**An antibody Fv against the helical face of NusB: a study in side-chain replacement**

The target was NusB, a transcription antitermination protein, from Mycoplasma. Every structure and every binding effect described here was computed; nothing was measured.

Target sequence: MDSIDKIKKTVNFSYDRMKQRMEYISILYQCELLEKDINIDKLFDDININENKVQTIEKLKFTLPKIKHLLKLATNDRQWEQIEPLIRAILIYGVFEMNFNEPALVINEMINITKIYSPGNAYKFVNGILDKFKR

Starting antibody, heavy chain then light chain: VH: QVQLVQSGSEVKKPGASVTVSCKASGYTFTDYLIHWVRQAPGQGLEWIGWITPFLGFTNYGQKFEDRVSMTRETSISTAYMELRSLRSDDTAVYYCLTTSLFDPSSDEYWGQGTLVTVSS VL: DIQMTQSPSTLSASVGDRVTITCRASQTIETYLAWYQQKPGKAPNILIYKASSLANGVPARFSGGGSGTEFTLTISGLQPDDFATYYCQQDYGTTYTFGQGTKVEIK

This is the structural model for those sequences.
């Protein structure tokens, strides 16, 4: 396998992983924006679902109250409510994924997503908050 | 396979503190919360709080918030619960237990219990 | 905080009876409810999780039902080993709230 083929495979794998993360973040964004819980039954109607995604969303739904509690402690309750819904969704998903992937990797991916979808220096805020969960 | 082994029984005077330990084996820290629950003689189960064993963050029941501290030592897979300013109505069996962080399942494990007696 | 209320507090029954214990939550907890059995001097054992799923090794005479705010534990054909105290417990929010317990006694 030549170097170009290796580079192409790595880029495609990285893009697919980011796309999958964005699907979960989008679900969380809708919940934060609309002040609603994850509805498993309704989500099957609107997205391309497979068994692994269902399991991940179910775990996320169950863990969500605890993750939000921890994030409110890390950001102060008043500050939490003032954070943009998209940034809140990125923080929630980042804390969630750190439970089963290497924290430095997860933080870097959340920073990259933040740079793409949010203007300015929001990625510095995301980095600062998520770094508190890196123990 | 998962096993939670607690420290031995304690007899304390009112106003003292007690620390109960809970050593875990046979599980992965990232998948579980560790809770503390107590049961006074002839009474029901009372949740005290939880700790995230990997991250070390805590959540305490409102009744205990001012008197309880939960910690862990990750290198020896041990959780600790300290209850301060003891009173006679703190006499109870104290349990540690794990629950799944990610899903509501039957995957939970209880320690054997630690009797704490507060004599007046 | 989510409050869990069981009824009855005490129940007298005979071997072979069908018994039903009710648990009510102060707000919806969807299906995030467990039932426990506890015998004197022992830690509780889980019977039912996710409102209706039977834990491994638990006899089929135990069944759970309900969702939202109203839940039941049913024992069909009560056995001598079933005389114990039963607790419901919610795991929906950030706290773990138990019901006050239901003692099942021999008549």
């Amino acid at each position: 396998m030549d170097s170009i083929d290796k580079i192409k495979k790595t880029v495609n794998f990285s893009y697919d992983r980011m796309k999958q993360r964005m699907e979960y973040i989008s679900i969380l964004y809708q919940c934060e924006l609309l002040e609603k819980d994850i509805n498993i039954d309704k989500l099957f109607d609107d997205i391309n679902i497979n068994e692994n995604k269902v399991q991940t969303i179910e775990k996320l739904k169950f863990t969500l109250p605890k993750i939000k509690h921890l994030l409110k402690l890390a950001t102060n309750d008043r500050q939490w409510e003032q954070i943009e819904p998209l940034i809140r969704a990125i923080l929630i998903y980042g804390v969630f994924e750190m439970n089963f992937n290497e924290p430095a990797l997860v933080i870097n991916e959340m920073i990259n997503i933040t740079k793409i979808y949010s203007p300015g220096n929001a990625y510095k805020f995301v980095n600062g908050i998520l770094d508190k969960f890196k123990r | 396979q998962v096993q939670l082994v607690q420290s031995g029984s304690e007899v304390k005077k009112p106003g003292a503190s007690v620390t109960v330990s809970c050593k875990a084996s046979g599980y992965t820290f990232t998948d579980y919360l560790i809770h503390w629950v107590r049961q006074a003689p002839g009474q029901g189960l009372e949740w005290i709080g939880w700790i995230t064993p990997f991250l070390g963050f805590t959540n305490y029941g409102q009744k205990f918030e001012d008197r309880v501290s939960m910690t862990r030592e990750t290198s020896i897979s041990t959780a600790y619960m300290e209850l301060r300013s003891l009173r006679s109505d703190d006499t109870a069996v104290y349990y540690c237990l794990t629950t799944s962080l990610f899903d509501p399942s039957s995957d939970e494990y209880w320690g054997q219990g630690t009797l704490v007696t507060v004599s007046s | 905080d989510i409050q869990m209320t069981q009824s009855p507090s005490t129940l007298s029954a005979s071997v072979g009876d069908r018994v039903t214990i009710t648990c009510r939550a102060s707000q919806t907890i969807e299906t995030y409810l467990a039932w426990y059995q506890q015998k004197p001097g022992k830690a509780p054992n889980i019977l039912i999780y996710k409102a209706s799923s039977l834990a491994n090794g638990v006899p089929a005479r135990f069944s759970g039902g309900g969702s939202g705010t109203e839940f039941t534990l049913t024992i069909s054909g009560l056995q001598p080993d079933d005389f114990a105290t039963y607790y419901c417990q919610q795991d929906y929010g950030t706290t773990y709230t138990f019901g006050q317990g239901t003692k099942v006694e021999i008549k």

Residues are numbered sequentially along each chain, not by an antibody numbering scheme.

The site posed a mixed chemical problem. Its helices presented greasy and aromatic side chains, F62, L70, F96, F100 and F133, interspersed with the positively charged K59, K61 and K66, while D37 lay in a nearby loop. A binder had to cover the hydrophobic patches without stranding charge. In the starting model, the heavy chain supplied most of the greasy contacts: W50 lay against H69 and L70, F57 against L70 and F133, and F102 against K59, F96, N99 and F100. The light chain added Y32 and D91 beside F62, a salt bridge from D91 to K66, and another from E30 to K61. Each variant below was built on the parent, the best design up to that point.

1. The first variant carried one change, heavy W50Y in CDR-H2. It was expected to be a much weaker binder, and the parent was kept. In the parent, heavy W50 packed against the target's H69 and L70. The model of the variant gave no dependable placement, so the contacts of Y50 are unknown. Tyrosine is smaller and more polar than tryptophan, and probably covered this patch less well.

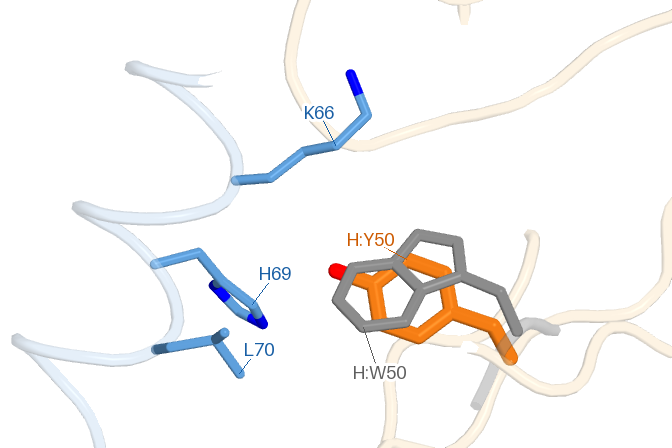
Heavy W50Y, with the old side chain in gray, the new one in orange and the target's K66, H69 and L70 in blue. Dashes in these pictures mark polar contacts in a single prediction; the description keeps to bonds found in a majority of the models.

2. The next variant combined heavy D103F in CDR-H3 with light Y96R in CDR-L3. Predicted affinity decreased sharply, and neither change was carried forward. Heavy D103 had only grazed the target's F62, and light Y96 had no lasting contact with the target. The variant's position could not be modelled with confidence. The added arginine may have suited a lysine-rich surface poorly, but the contacts do not explain the size of the loss or divide it between the changes.

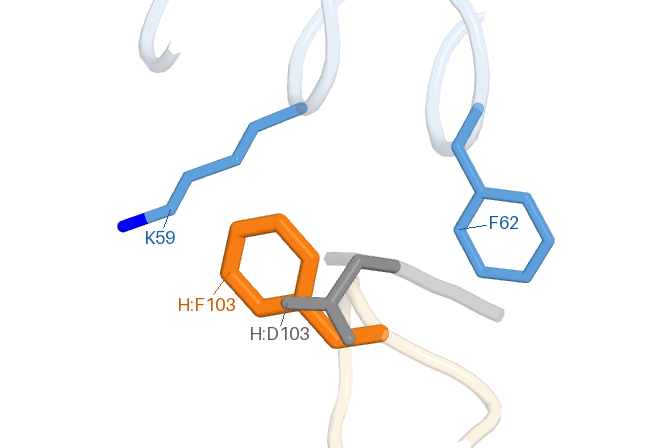
Heavy D103F, laid onto the earlier design's pose, with the target's K59 and F62.

3. This variant paired heavy F57L in CDR-H2 with light Y32D in CDR-L1. It was strongly disfavored by the calculation, leaving the parent in place. Heavy F57 had packed on the target's L70 and F133, and light Y32 on F62; no reliable pose showed what replaced those contacts. Both changes removed an aromatic ring from a hydrophobic contact, a plausible source of the loss, though their separate effects are unknown.

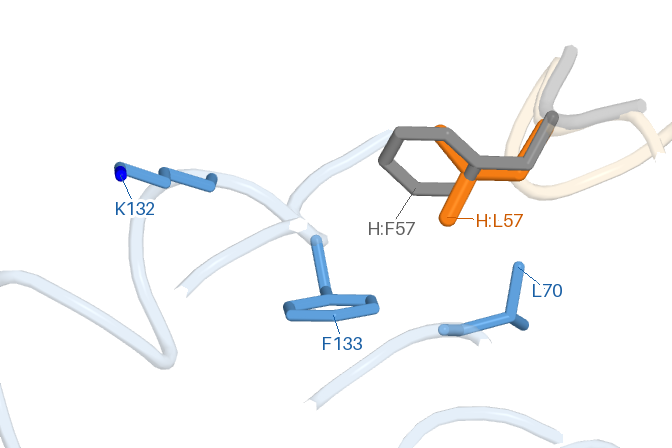
Heavy F57L, with the target's L70, K132 and F133.

4. Two neighbors in CDR-H3 changed together: heavy F102L and heavy D103E. The pair was expected to be a much stronger binder, and both changes were carried into the new parent. Heavy L102 kept the contacts of F102 with the target's F96, N99 and F100, gave up K59 and gained T63. Heavy E103 now lightly touched K59 as well as F62. Elsewhere, heavy F57 gained L73, while the backbone hydrogen bond from heavy L101 to T63 disappeared. The longer acidic side chain may have helped by approaching the positive K59, but the pair was not separated.

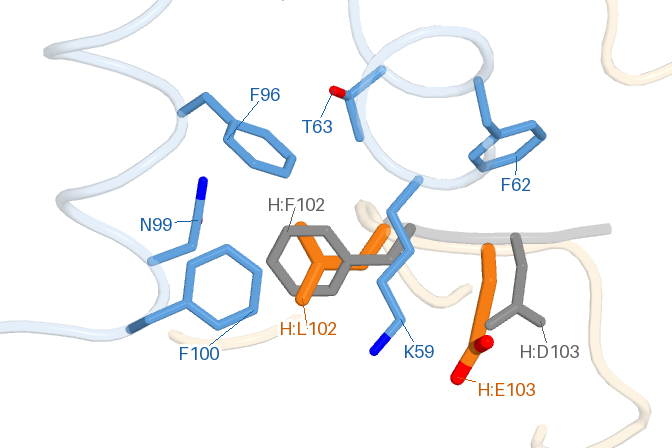
Heavy F102L and D103E, with the target's K59, F62, T63, F96, N99 and F100.

5. Heavy T58M in CDR-H2 was joined with light Y32S in CDR-L1. Predicted binding was reduced, clearly though less drastically than in the earlier failures, and the parent stayed. The hydrogen bond to the target's H69 came from the backbone of heavy residue 58 and survived the change. Light S32, however, made no lasting contact with the target, and light D91 also lost its packing on F62. Serine was probably too small to replace tyrosine's cover over F62, although a contribution from M58 cannot be excluded.

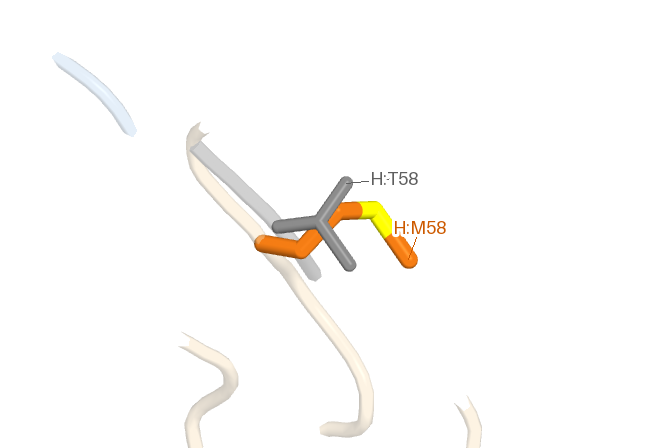
Heavy T58M, in a view where no target residue is close enough to be drawn.

6. One change was made in CDR-H3, heavy L101F. It was favored by the calculation, by a plain margin, and F101 joined the parent. Heavy L101 had packed on the target's K66 alone; F101 reached T63, K66 and I67. Because this change stood alone, the predicted gain belongs to it. The larger aromatic side chain probably offered more surface to this part of the helix.

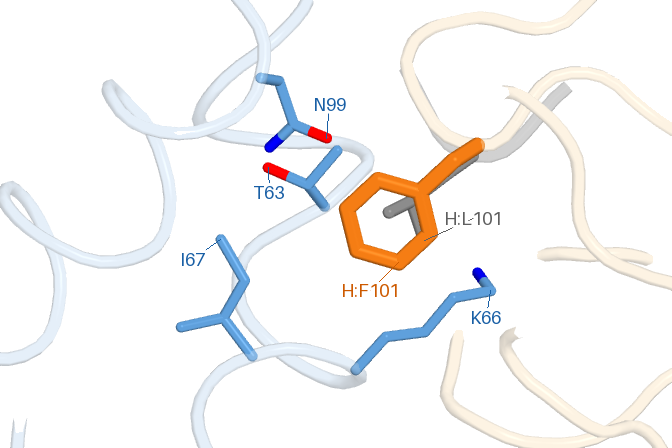
Heavy L101F, with the target's T63, K66, I67 and N99.

7. Heavy L33P in CDR-H1 accompanied light G93D in CDR-L3. Predicted affinity fell by a large amount, so the parent was retained. Heavy L33 had packed on the target's K66, and the backbone of light G93 had hydrogen-bonded to the same lysine. The variant's placement was too uncertain to show either new contact. Proline restricts the backbone and may have disturbed the first loop, but the result cannot be assigned to one change.

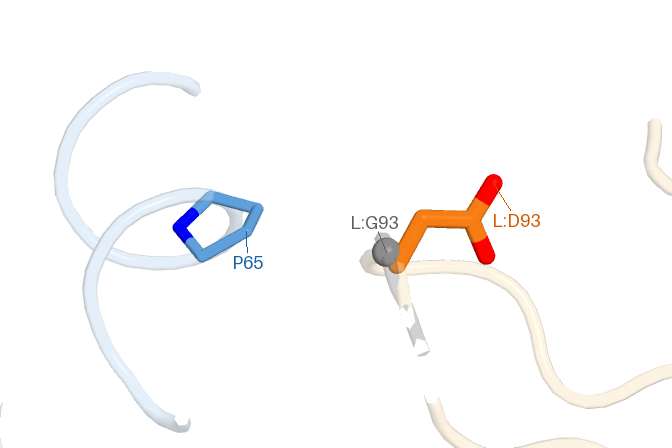
Light G93D, laid onto the earlier design's pose, with the target's P65.

8. The single change here was heavy L102K in CDR-H3. The variant was predicted to be a far weaker binder, and L102 remained in the parent. Heavy L102 had packed on the target's N99 and F100. In the variant, the antibody settled in a different pose and K102 had no lasting contact with the target. A charged lysine was probably a poor substitute for a greasy side chain beside F100.

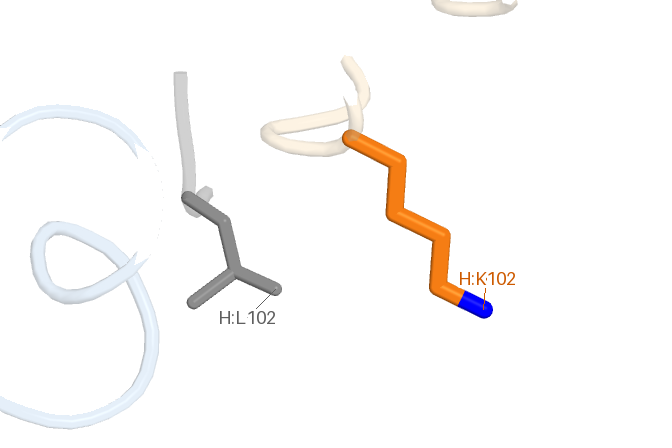
Heavy L102K, with the old binder laid onto the new pose and no target residue close enough to be drawn.

9. Heavy L33F in CDR-H1 was tested with heavy L102H in CDR-H3. The calculation strongly disfavored the combination, and the parent stood. At the changed positions the contacts looked intact: F33 still packed on the target's K66, and H102 on N99 and F100. The visible losses were elsewhere, where heavy F101 and light Y96 both gave up K66. Histidine's greater polarity may have suited the site less well than leucine, but the contact list alone does not account for so large a drop.

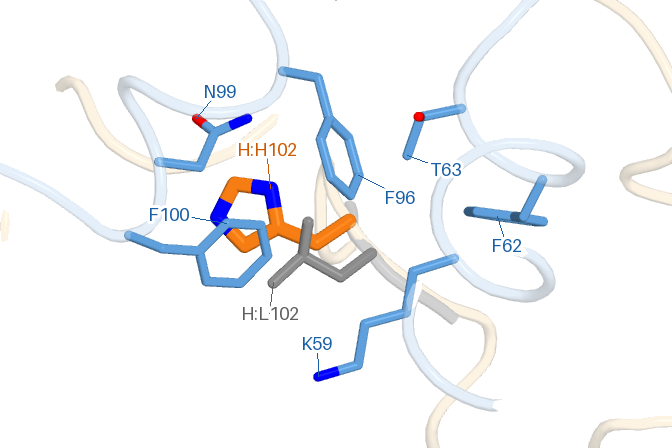
Heavy L102H, with the target's K59, F62, T63, F96, N99 and F100.

10. Heavy F54K in CDR-H2 was combined with light D91I in CDR-L3. Predicted binding was improved, plainly rather than dramatically, and both changes entered the parent. Heavy K54 packed on the target's R135, as F54 had, and heavy L55 gained contact with the same arginine. Light I91 kept the packing of D91 on F62. Replacing an acid with a greasy side chain beside F62 may have helped; the benefit of placing lysine near a like-charged arginine is not evident from the contacts, and the two effects were not separated.

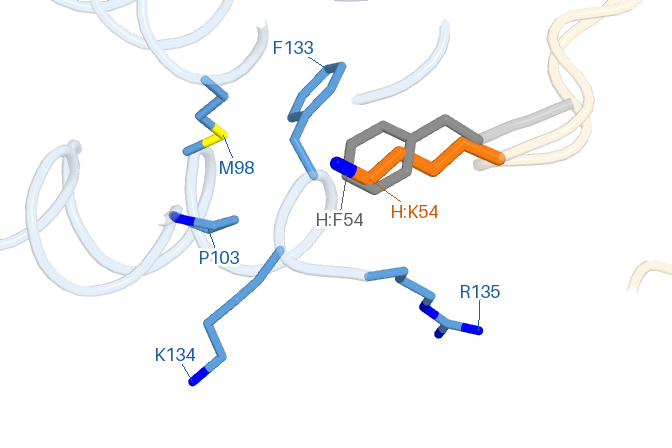
Heavy F54K, with the target's M98, P103, F133, K134 and R135.

11. This variant brought together heavy L55S in CDR-H2 and heavy F101E in CDR-H3. It was expected to bind much more weakly, and neither change was kept. Heavy L55 had packed on the target's F133 and R135, and heavy F101 on T63, K66 and I67. No trustworthy pose emerged to show whether E101 approached K66. Two greasy side chains had been exchanged for polar ones, which probably cost hydrophobic cover, but their shares are unknown.

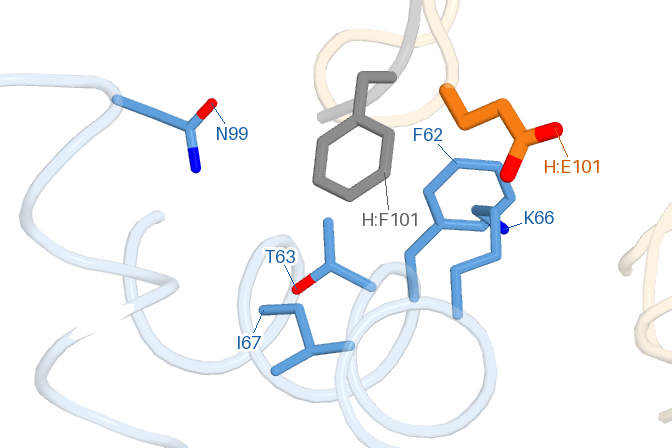
Heavy F101E, laid onto the earlier design's pose, with the target's F62, T63, K66, I67 and N99.

12. Heavy F101S in CDR-H3 was introduced with light Y32F in CDR-L1. Predicted affinity decreased greatly, and the parent was unchanged. Heavy F101 had covered the target's T63, K66 and I67, while light Y32 had packed on F62. The new contacts could not be placed with confidence. Serine is much smaller than phenylalanine and probably left the first patch exposed, though the light-chain change may also have contributed.

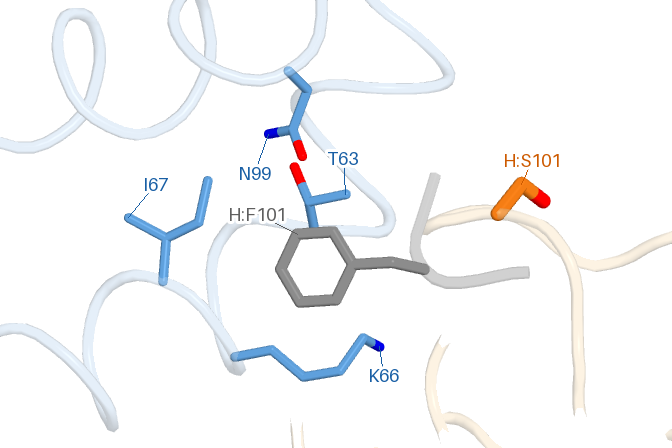
Heavy F101S, laid onto the earlier design's pose, with the target's T63, K66, I67 and N99.

13. Two CDR-H3 changes were made, heavy S100H and heavy L102F. Together they were heavily disfavored by the calculation, and the parent remained. Heavy F102 touched more of the target than L102 had, adding K59, T63 and F96 to N99 and F100; H100, like S100, only brushed F62. The side chain of heavy K54 gained a hydrogen bond to the backbone of M98, and heavy N59 gained one to H69. Against this, heavy W50 lost H69, and heavy K54 and L55 lost R135. The bulkier side chains may have displaced CDR-H2, at a cost that the added contacts did not repay.

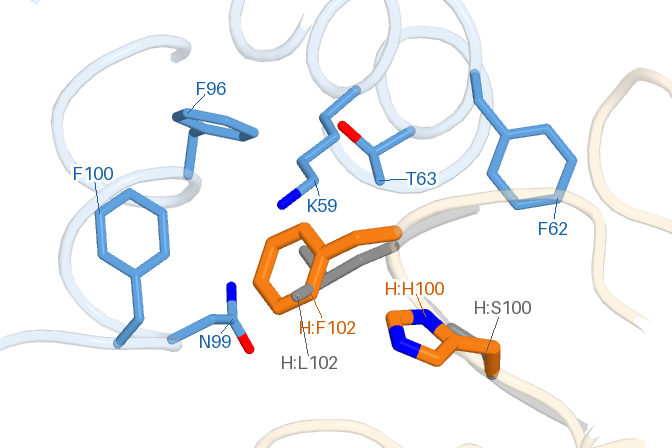
Heavy S100H and L102F, with the target's K59, F62, T63, F96, N99 and F100.

14. Heavy S100V and heavy F101Q, adjacent in CDR-H3, were changed together. The variant was predicted to bind far less well, and the parent was kept. Heavy S100 had barely met the target's F62, whereas heavy F101 had packed on T63, K66 and I67. The model offered no secure view of V100 or Q101. Loss of the aromatic ring at 101 is a likely contributor, but the effect of V100 was not isolated.

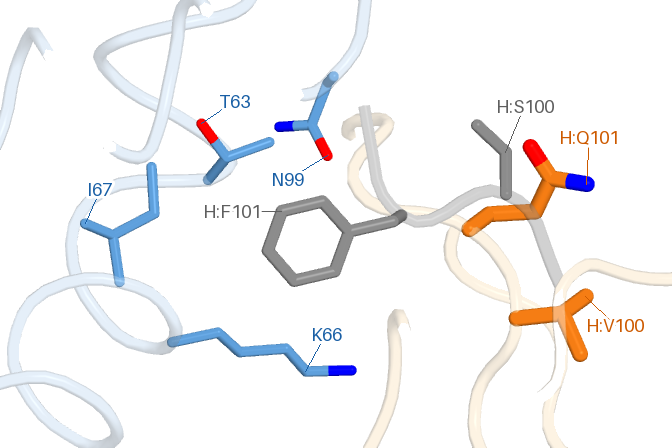
Heavy S100V and F101Q, with the target's T63, K66, I67 and N99.

15. Light Y32F in CDR-L1 was paired with light T94N in CDR-L3. Predicted binding was reduced by a plain margin, and neither change was adopted. Light F32 still packed on the target's F62, and N94 added K66 to the contacts with P65 and H69 made by T94. Light Y92 also gained a hydrogen bond to D37. However, the backbone hydrogen bond from light G93 to K66 was lost, as was the packing of heavy F57 on L73. Those losses may have outweighed the gains.

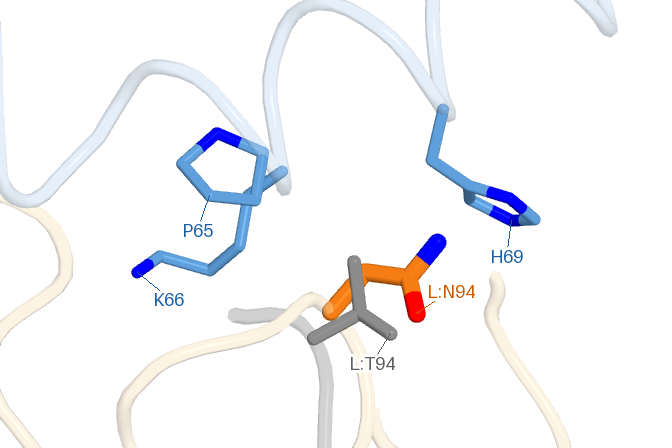
Light T94N, with the target's P65, K66 and H69.

The overall best design was therefore the parent formed by the tenth variant. It carried heavy F54K, L101F, F102L and D103E, and light D91I, and was expected to be a much stronger binder than the starting antibody.

Final antibody, heavy chain then light chain: VH: QVQLVQSGSEVKKPGASVTVSCKASGYTFTDYLIHWVRQAPGQGLEWIGWITPKLGFTNYGQKFEDRVSMTRETSISTAYMELRSLRSDDTAVYYCLTTSFLEPSSDEYWGQGTLVTVSS VL: DIQMTQSPSTLSASVGDRVTITCRASQTIETYLAWYQQKPGKAPNILIYKASSLANGVPARFSGGGSGTEFTLTISGLQPDDFATYYCQQIYGTTYTFGQGTKVEIK

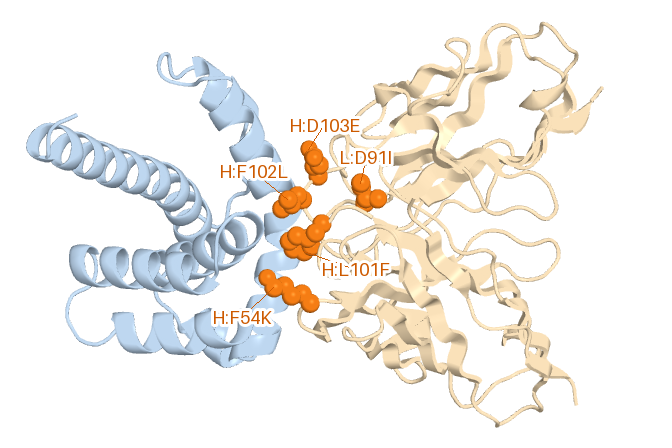
The final complex, with the target in pale blue, the binder in pale orange and the side chains that differ from the start as orange spheres.

What this target wanted, as far as the predictions showed, was a broad greasy surface from the heavy chain with selected polar contacts around it. At heavy 50, they favored tryptophan over tyrosine against K66, H69 and L70. At heavy 101, phenylalanine was favored over leucine in a direct comparison; glutamate, serine and glutamine also fared badly there, though always beside another change. At heavy 102, leucine was the best choice seen. Lysine failed alone, while histidine and phenylalanine lost in combinations, so more contact was not reliably better.

Other lessons are less certain. The predictions favored keeping heavy L33, L55 and F57 as greasy cover, and glutamate at heavy 103 near K59, but none of these positions was tested alone. Lysine at heavy 54 and isoleucine at light 91 were favored only as a pair. On the light chain, the safest choices were tyrosine at 32 beside F62, glycine at 93, whose backbone met K66, and threonine at 94 against P65 and H69; every alternative came with a second change.

The predictions therefore advise against shrinking the aromatic side chains at heavy 50 and 101, or placing a positive charge at heavy 102. They also caution against judging a change by its local contacts alone, since several losses appeared elsewhere in the interface.